# A nanobody against a Desulfobacterales glycosyltransferase

The target is a glycosyltransferase, or possibly one domain of it, from a Desulfobacterales bacterium. The site consists mostly of loops bordered by helices, and mixes hydrophobic and charged side chains.

Target sequence: MNKVSIILPTIRRIKAERCIEAALKYKGSVDVEIVQGFDTNRIGAPKMIKRLVDKSSHDLVMFLGDDTIPREGYMDGALKAMATLPDGWGLVGLNDQLNDGELLATHWLADKRLLPLLDGEFFHTGYWHCFCDRELTIRCKELSRYVYAPNAIINHDHPMKTGHPLTGDYGRVYSKKWFDHDSNLLADRSRNEWA

Starting nanobody: QVQLVESGGGSVQAGGSLRLSCAASGSTVSKYNFGWFRQAPGKEREGVAALLTRGKTAYYADSVKGRFTVSLDNAKNTVYLQMNSLKPEDTALYYCAARPLGVSVSNLFDKFAYWGQGTQVTVSA

Predicted starting complex, target first:
Amino acid sequence: MNKVSIILPTIRRIKAERCIEAALKYKGSVDVEIVQGFDTNRIGAPKMIKRLVDKSSHDLVMFLGDDTIPREGYMDGALKAMATLPDGWGLVGLNDQLNDGELLATHWLADKRLLPLLDGEFFHTGYWHCFCDRELTIRCKELSRYVYAPNAIINHDHPMKTGHPLTGDYGRVYSKKWFDHDSNLLADRSRNEWA
Amino acid sequence: QVQLVESGGGSVQAGGSLRLSCAASGSTVSKYNFGWFRQAPGKEREGVAALLTRGKTAYYADSVKGRFTVSLDNAKNTVYLQMNSLKPEDTALYYCAARPLGVSVSNLFDKFAYWGQGTQVTVSA
Repeated sequence: MNKVSIILPTIRRIKAERCIEAALKYKGSVDVEIVQGFDTNRIGAPKMIKRLVDKSSHDLVMFLGDDTIPREGYMDGALKAMATLPDGWGLVGLNDQLNDGELLATHWLADKRLLPLLDGEFFHTGYWHCFCDRELTIRCKELSRYVYAPNAIINHDHPMKTGHPLTGDYGRVYSKKWFDHDSNLLADRSRNEWA
Repeated sequence: QVQLVESGGGSVQAGGSLRLSCAASGSTVSKYNFGWFRQAPGKEREGVAALLTRGKTAYYADSVKGRFTVSLDNAKNTVYLQMNSLKPEDTALYYCAARPLGVSVSNLFDKFAYWGQGTQVTVSA
């Protein structure tokens, strides 16, 4: 019997409730633990995910954003993809039907055995807002322990919102300054072999 | 860092067409996803088209779907917005924007870091 901890950093309580409802409805026979944390101080996904992973009970952890709605078969699809990796463990990128999952593990199923290989963090906590998933994906590909699961579908609830302000959900900090910070961090870490 | 310069705006009568260009410099268009935005007087800026450059998939706001087409020319390092069957409601300052491929989003019109100065489109009745 597979046991999975779902890591759910939350800033939007009502959206998170819909995510949890769908995640539990479609989990199949998997024993699921919901590890939810509210990011009231807006510390960001990398730090919240580290905190929630540290609190989680199971070796398999799944990161879901609070604005995602898992579809029927999402868990089984992710677990089947995991089984194709060397010795059956690594990182599985989920299909959010919006981002290129071959390039970006925006949401994922991971085995905690990755943590020693990633210096103890899935998303490097030096990132403010972006590129943490790009780094994670690149590092797991270099380890030959990344696979994209197109059948593990988790929809975003508003992927085509056009009247949105020029900022994202954390948009007050999506200035050129924060983008430059995270972009430079990715480049520097890549040049230094992720040290 | 990519710099973006829009051109091709102007005045046209309703039913007419315009093609906007977004010339990129300092980097190649193949490293970014692109968006076209517009802002009419007294209104908030809104996304009208998005181009996911890998796979060349385009998305459109309902108000422009079927009338506007976004495309990309790698050789000219330029993104285009073809605007057909123009209406007075399309009158706005139009912006091109870029988002690096390594930036994930929850919405197609989020997280654009690089912006042009805009080009005016005026559609008279």

Every structure and binding outcome here is computed, not measured. Numbering is sequential along each chain, without an antibody scheme. All replacements are in the binder, and each trial is built on and compared with the current lead, initially the starting nanobody.

## Gly55Leu, Tyr59Trp and Lys111Arg

In CDR2, Gly55 has no steady contact and Tyr59 rests on target Met160. In CDR3, Lys111 lies against target Tyr174. What is the call on these replacements: keep, cut or indifferent?

Keep; predicted binding improves greatly, and this becomes the current lead. Leu55 reaches target Asp100, Trp59 stays on Met160, and Arg111 hydrogen-bonds to the target's His129 backbone. Binder Leu101 also meets target Leu103. Added packing and arginine's reach may both contribute.

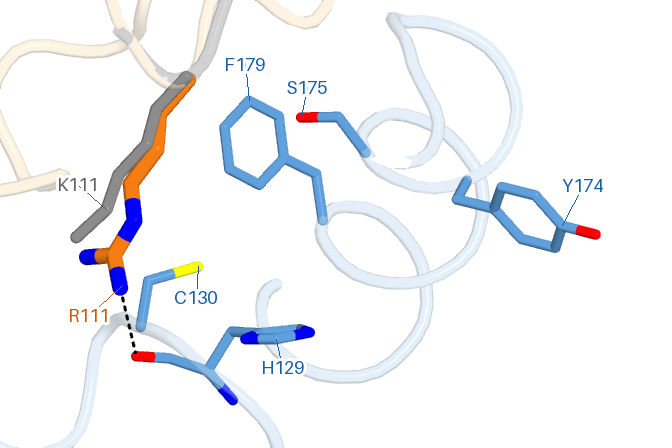
Lys111Arg near target His129 and Tyr174, with the old side chain gray, the new one orange and target residues blue. These views use one predicted model apiece and draw its polar contacts as dashes; the text follows the consensus of the predictions, so the two can differ.

## Leu101Trp, Leu108Val and Phe109Ile

In CDR3, Leu101 touches target Leu103, and Phe109 touches target Thr162. Leu108 contacts the target's Leu98 and Met160 and hydrogen-bonds to Pro159, backbone to backbone. Would these replacements help or hurt?

They are predicted to hurt badly, leaving no reliable pose. Tryptophan's bulk or two neighboring beta-branched residues might distort the loop.

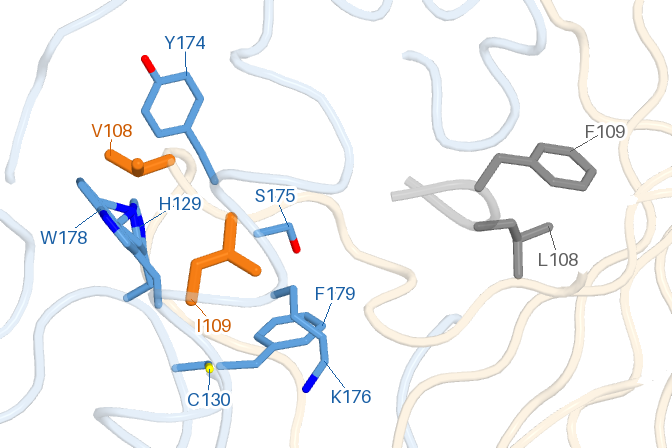
Leu108Val and Phe109Ile laid onto the earlier pose, with target Tyr174 and Phe179.

## Ser104Arg and Asp110Gln

In CDR3, Ser104 hydrogen-bonds to target Asp133, while Asp110 grazes target His164. Does binding get better or worse with this pair?

Much worse, the prediction says, and the placement becomes uncertain. Arginine complements aspartate in charge but may be too long for serine's space.

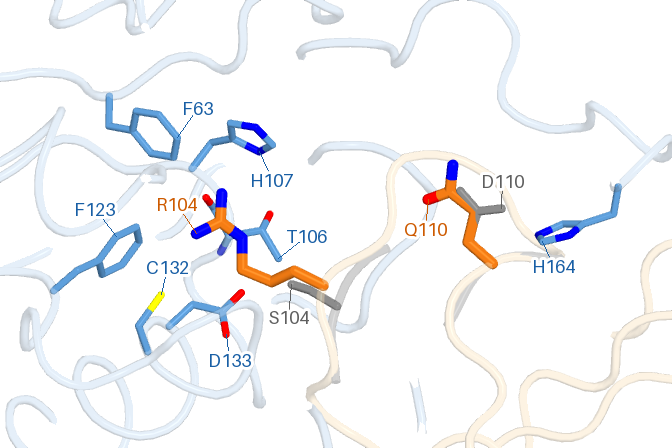
Ser104Arg and Asp110Gln laid onto the earlier pose, with target Asp133 and His164.

## Pro100Asp, Gly102Ala and Leu108Val

In CDR3, Pro100 now has no steady partner, and Gly102 brushes the target's Leu104, Phe131, Asp133 and Arg134. Leu108 holds target Leu98, Pro159 and Met160. What is the verdict?

Beneficial in the model, so all three enter the current lead. Ala102 packs against target Phe131 and Arg134, plausibly filling a gap, while binder Asp100 remains unengaged. Val108 keeps the Pro159 bond and Met160 contact, and binder Leu52, Leu55 and Trp59 take over target Leu98. Some framework contacts disappear, as does Ala113's with target Phe179. Valine at 108 is therefore unlikely to explain the earlier setback alone.

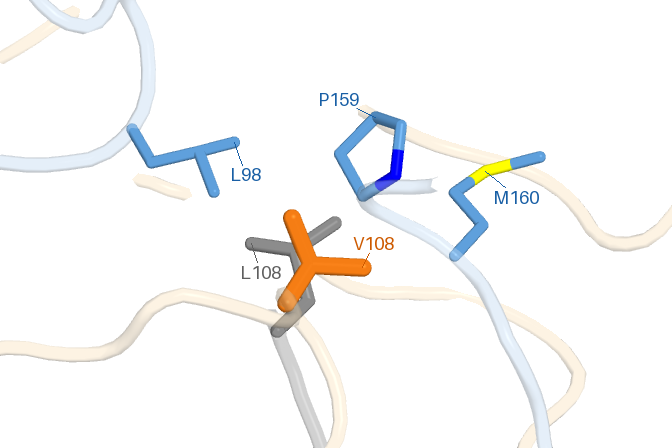
Leu108Val beside target Leu98, Pro159 and Met160.

## Asn107Asp, Asp110His and Arg111Thr

In CDR3, Asn107 lies along target Pro159 to Lys161, bonding to the lysine's backbone. Asp110 skims target Leu166 and Thr167, and Arg111 engages target His129 and Tyr174. Plainly, does this set help or harm?

It harms predicted binding severely, and no convincing complex emerges. Aspartate lacks asparagine's hydrogen-bond donor and threonine lacks arginine's reach, so two bonds may be lost.

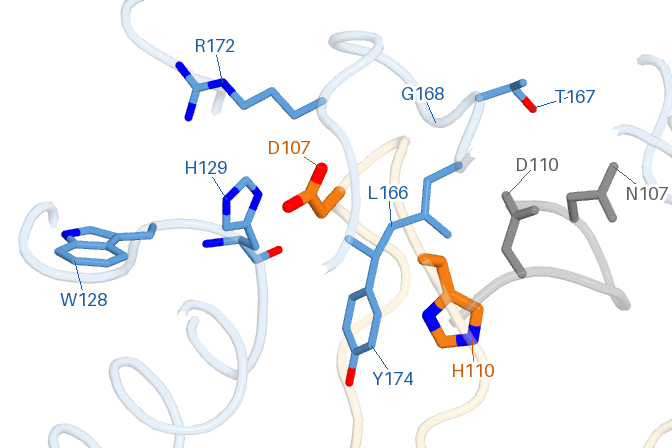
Asn107Asp and Asp110His laid onto the earlier pose, with target Leu166 and Thr167.

## Ala102Leu and Ala113Leu

In CDR3, Ala102 sits against target Phe131 and Arg134, and Ala113 scarcely reaches target Tyr174. With leucine at both, would the binder hold more firmly?

Yes, more firmly by prediction, and both join the current lead. Leu102 adds target Leu103 to its partners, Leu113 lies against target Ser175, Lys176 and Phe179, and binder Asp100 meets Phe179 too. The longer side chains probably cover surface that alanine leaves exposed.

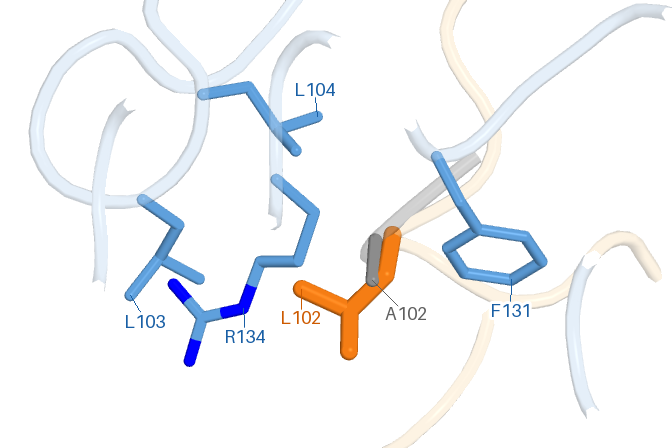
Ala102Leu among target Leu103, Phe131 and Arg134.

## Asp110Asn and Leu113Trp

Asp110 only grazes target His164, while Leu113 covers target Ser175, Lys176 and Phe179. Keep, cut or indifferent?

Cut; modelled binding drops sharply. Trp113 keeps the same partners and Asn110 brushes target Gly163, but binder Trp59 and Asn107 lose target Pro159. The larger ring may nudge the binder, though the contacts hardly explain so large a drop.

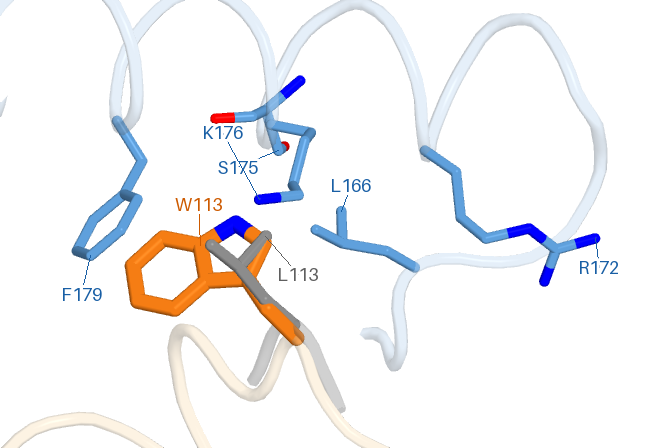
Leu113Trp beside target Ser175, Lys176 and Phe179.

## Asp100Glu, Leu101Val and Val108Leu

Binder Asp100 touches target Phe179, Leu101 skims target Leu103 and Leu104, and Val108 holds target Pro159 and Met160. Would this trio help or hurt?

It is expected to hurt considerably. Glu100 stays on Phe179, but positions 101 and 108 lose steady contact. Binder Trp59 also leaves target Leu98, and Asn107 leaves Met160. Leucine at 108 makes the Pro159 bond in earlier leads, so its fit probably depends on its neighbors.

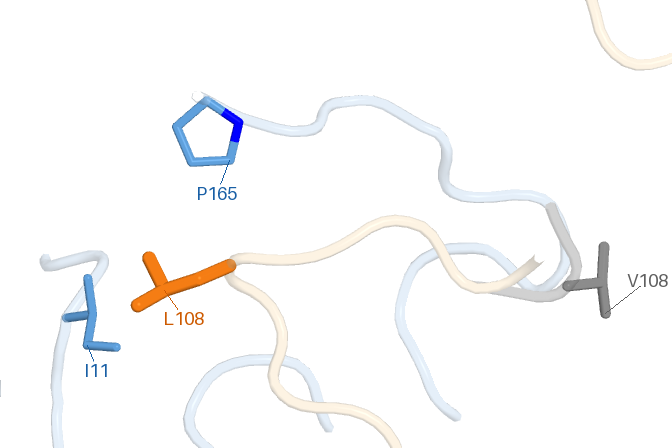
Val108Leu, with the old binder laid onto the new pose, and target Ile11 and Pro165.

## Asn107Asp, Arg111Tyr and Leu113Trp

Asn107 rests on target Pro159 and Met160, Arg111 now only brushes target His129 and Cys130, and Leu113 covers the target's Phe179 patch. Is binding better or worse?

Far worse in the model, and the binder shifts. Trp113 contacts target Cys130, Ser175 and Phe179, but Asp107 and Tyr111 find no steady partner. Binder Val108 and Phe109 also leave the target's Pro159–Met160 segment, which likely accounts for much of the loss.

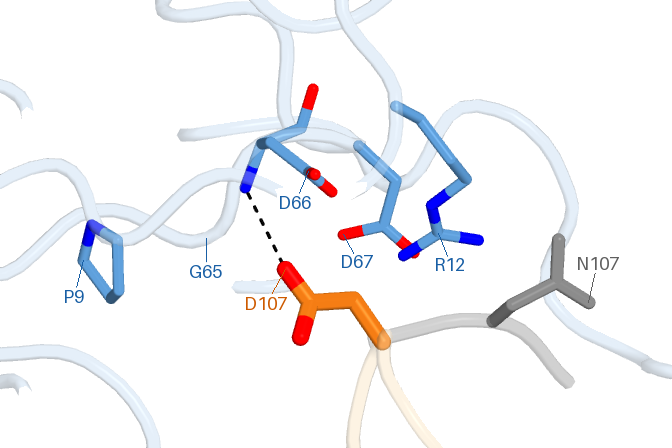
Asn107Asp, with the old binder laid onto the new pose, and target Arg12 and Asp67.

## Ser104Leu and Leu113Phe

Ser104 bonds to target Asp133, and Leu113 lies on target Ser175, Lys176 and Phe179. What is the verdict here?

Strongly detrimental, as computed. Phe113 keeps those partners, while Leu104 trades the hydrogen bond for contact with target Thr106. Binder Val103 loses target Phe131, although Leu102 gains target Leu104 and Ser106 bonds to target Asp67. Leaving Asp133 without its hydroxyl partner may outweigh those gains.

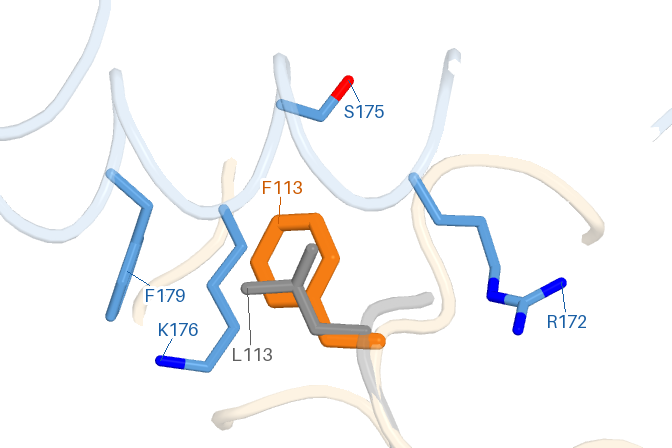
Leu113Phe beside target Lys176 and Phe179.

## Asp100Ser, Leu102Ser and Asn107Ile

Binder Asp100 meets target Phe179, Leu102 covers target Leu103, Phe131 and Arg134, and Asn107 touches target Pro159 and Met160. Do these replacements help or harm?

They harm predicted binding greatly, and the pose is unresolved. Small, polar serine probably cannot replace leucine's packing at 102.

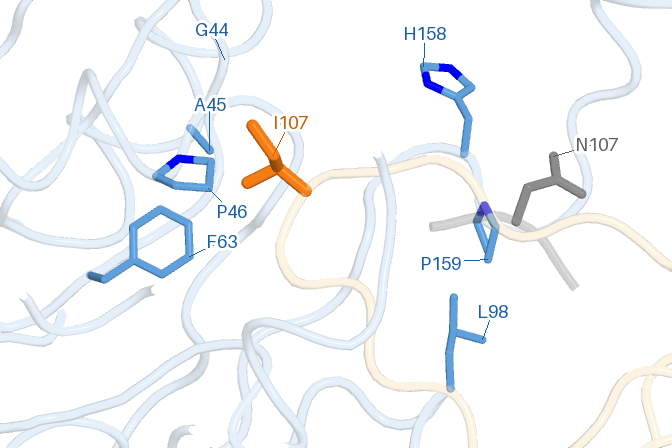
Asn107Ile laid onto the earlier pose, with target His158 and Pro159.

## Arg54Glu, Phe109Ser and Leu113Phe

In CDR2, Arg54 forms a salt bridge with target Asp100 and touches target Leu103. Phe109 rests on target Met160, and Leu113 on the Phe179 patch. Would this variant hold more firmly?

No, far less firmly by prediction, with no dependable placement. Glutamate would likely repel target Asp100, and serine removes a hydrophobic partner for Met160.

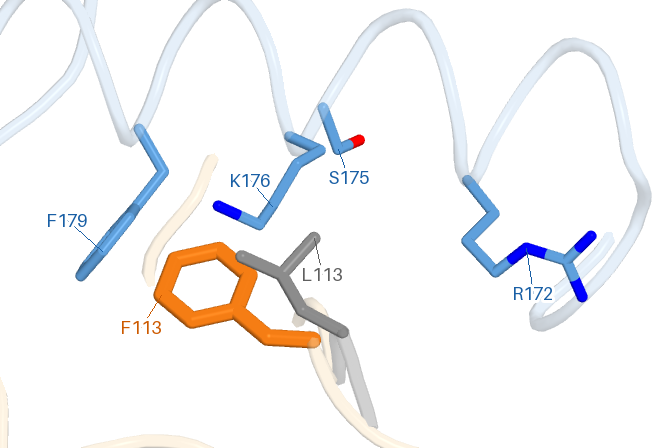
Leu113Phe laid onto the earlier pose, with target Ser175 and Phe179.

## Val103Asp, Phe109Asp and Arg111Phe

In CDR3, Val103 nestles against target Phe131 and Phe179, Phe109 touches target Met160, and Arg111 grazes target His129 and Cys130. Keep, cut or indifferent?

Cut; computed binding falls steeply, and the pose is doubtful. Burying two carboxylates against hydrophobic surfaces is probably costly.

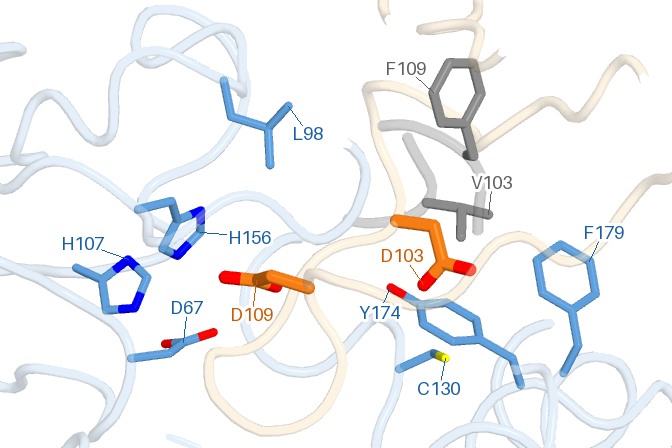
Val103Asp and Phe109Asp, with target Leu98, Tyr174 and Phe179.

## Leu52Tyr, Leu102Arg and Asn107Ala

In CDR2, Leu52 touches target Leu98. Leu102 lies against target Leu103, Phe131 and Arg134, and Asn107 against target Pro159 and Met160. Would these help or hurt?

They hurt heavily in the model, which settles on no clear arrangement. Arg102 may repel target Arg134, and tyrosine may crowd Leu98.

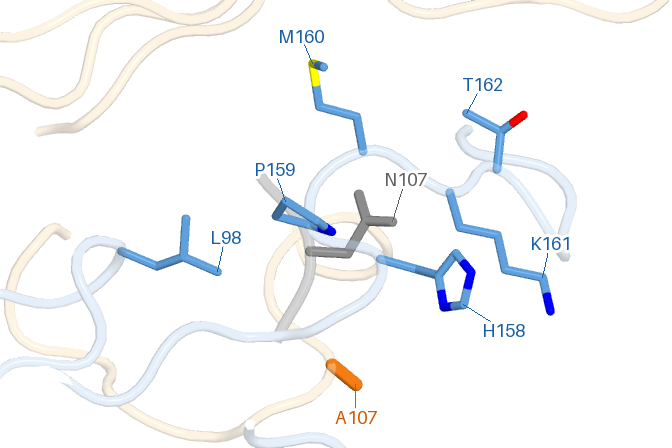
Asn107Ala laid onto the earlier pose, with target Pro159 and Met160.

## Leu101Gly, Ser106Gly and Asn107Ala

In CDR3, Leu101 skims target Leu103 and Leu104, Ser106 touches target His156, and Asn107 meets target Pro159 and Met160. Does binding get better or worse?

Much worse is the prediction, without a trustworthy pose. All three side chains shrink, and two glycines may leave the loop too flexible.

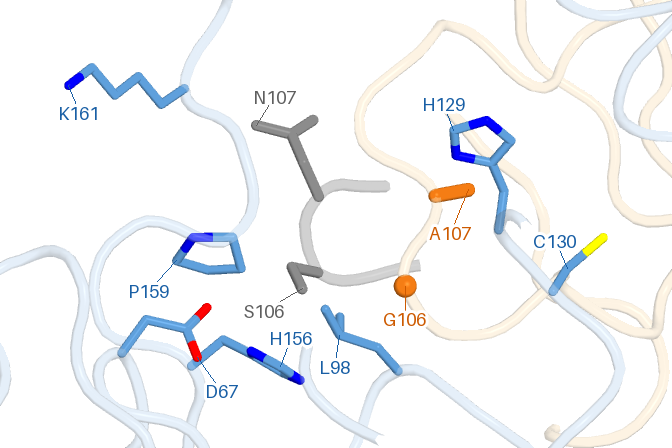
Asn107Ala and Ser106Gly laid onto the earlier pose, with target His156 and Pro159.

## Leu55Tyr, Val105Trp and Arg111Tyr

Leu55 contacts target Leu98 and Asp100, CDR3's Val105 makes a backbone hydrogen bond with target Asn99, and Arg111 brushes target His129 and Cys130. What is the verdict on three aromatics?

Very detrimental in the computation, and the binder's position is unclear. Tryptophan's bulk could pull the backbone from Asn99, though either tyrosine could also interfere.

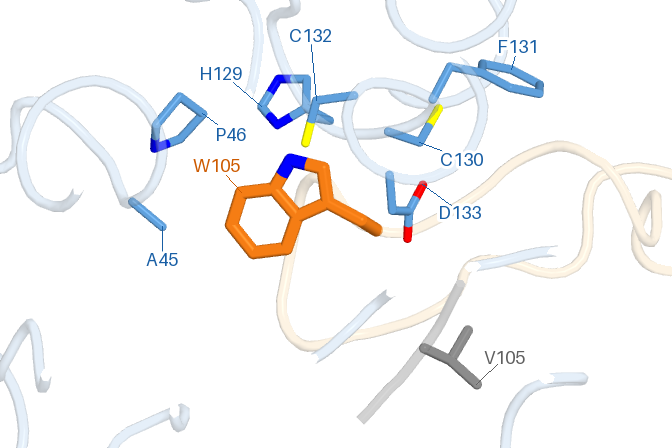
Val105Trp laid onto the earlier pose, with target Phe131 and Asp133.

## Ser104Asp, Phe109Glu and Arg111Glu

Ser104 bonds to target Asp133, Phe109 rests on target Met160, and Arg111 grazes target His129 and Cys130. Do three acidic replacements help or harm?

They harm modelled binding severely, yielding no credible complex. Asp104 would probably face a like charge, and glutamate suits methionine poorly.

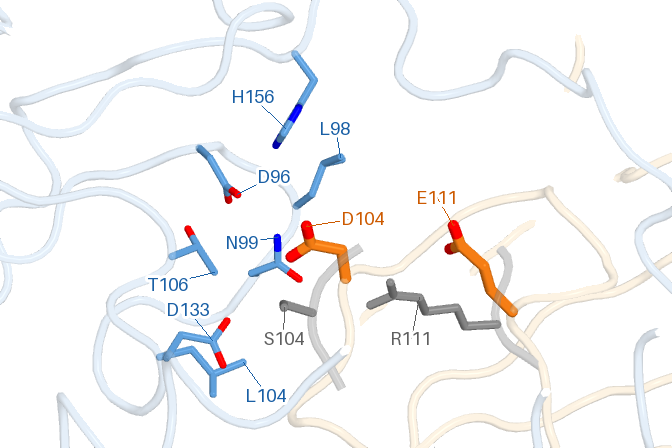
Ser104Asp and Arg111Glu laid onto the earlier pose, with target Asp96 and Asp133.

## Asn107Tyr, Phe109Trp and Leu113Ala

Asn107 touches target Pro159 and Met160, Phe109 shares Met160, and Leu113 covers target Ser175, Lys176 and Phe179. Would this variant hold more firmly?

No, about as firmly as before by prediction, so the current lead stays. Tyr107 hydrogen-bonds to target Arg12 and contacts target Pro159, Thr162 and Gly163. Trp109 keeps Met160 and bonds to its backbone, while Ala113 loses contact. The aromatic gains may offset that loss.

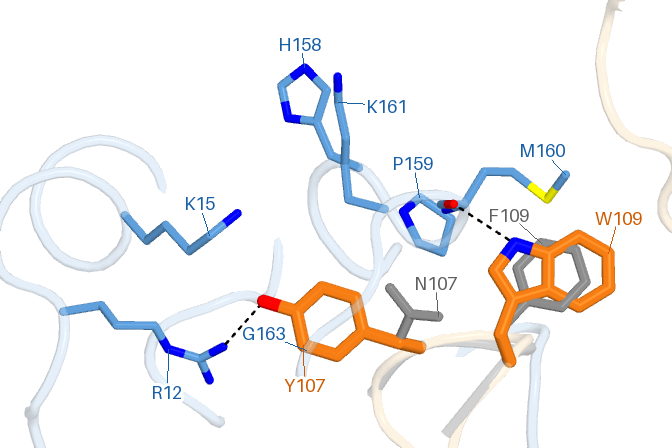
Asn107Tyr and Phe109Trp, with target Arg12, Pro159 and Met160.

## What this target wants

The best design carries Gly55Leu, Tyr59Trp, Pro100Asp, Gly102Leu, Leu108Val, Lys111Arg and Ala113Leu. Its modelled interface is confident, and its predicted binding is far better than the starting nanobody's.

Final sequence: QVQLVESGGGSVQAGGSLRLSCAASGSTVSKYNFGWFRQAPGKEREGVAALLTRLKTAWYADSVKGRFTVSLDNAKNTVYLQMNSLKPEDTALYYCAARDLLVSVSNVFDRFLYWGQGTQVTVSA

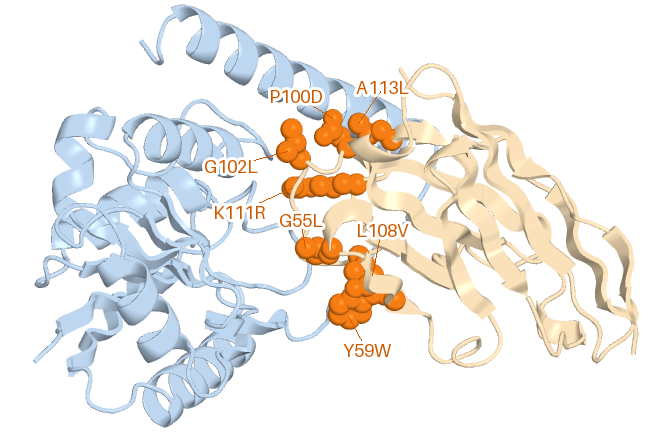
The final complex, with the target pale blue, the binder pale orange and side chains that differ from the start as orange spheres.

Because replacements come in groups, single-position preferences remain inferences. In CDR2, the predictions favor hydrophobic binder residues at 52, 55 and 59 around target Leu98, and Arg54 opposite target Asp100.

In CDR3, they favor aliphatic side chains at 102, 103 and 113 against target Phe131 and Phe179, and a small hydrogen-bond donor at 104 for target Asp133. Val105 and Val108 supply backbone bonds to target Asn99 and Pro159. Position 109 suits an aromatic beside target Met160, and 107 accepts asparagine or, in one combination, tyrosine.

The predictions argue against charges on hydrophobic patches, like charges facing target Asp100, Asp133 or Arg134, extra glycines in CDR3, and bulk at 104 or 105. Every variant with an aromatic at 113 also fares much worse, although that replacement is never tested alone.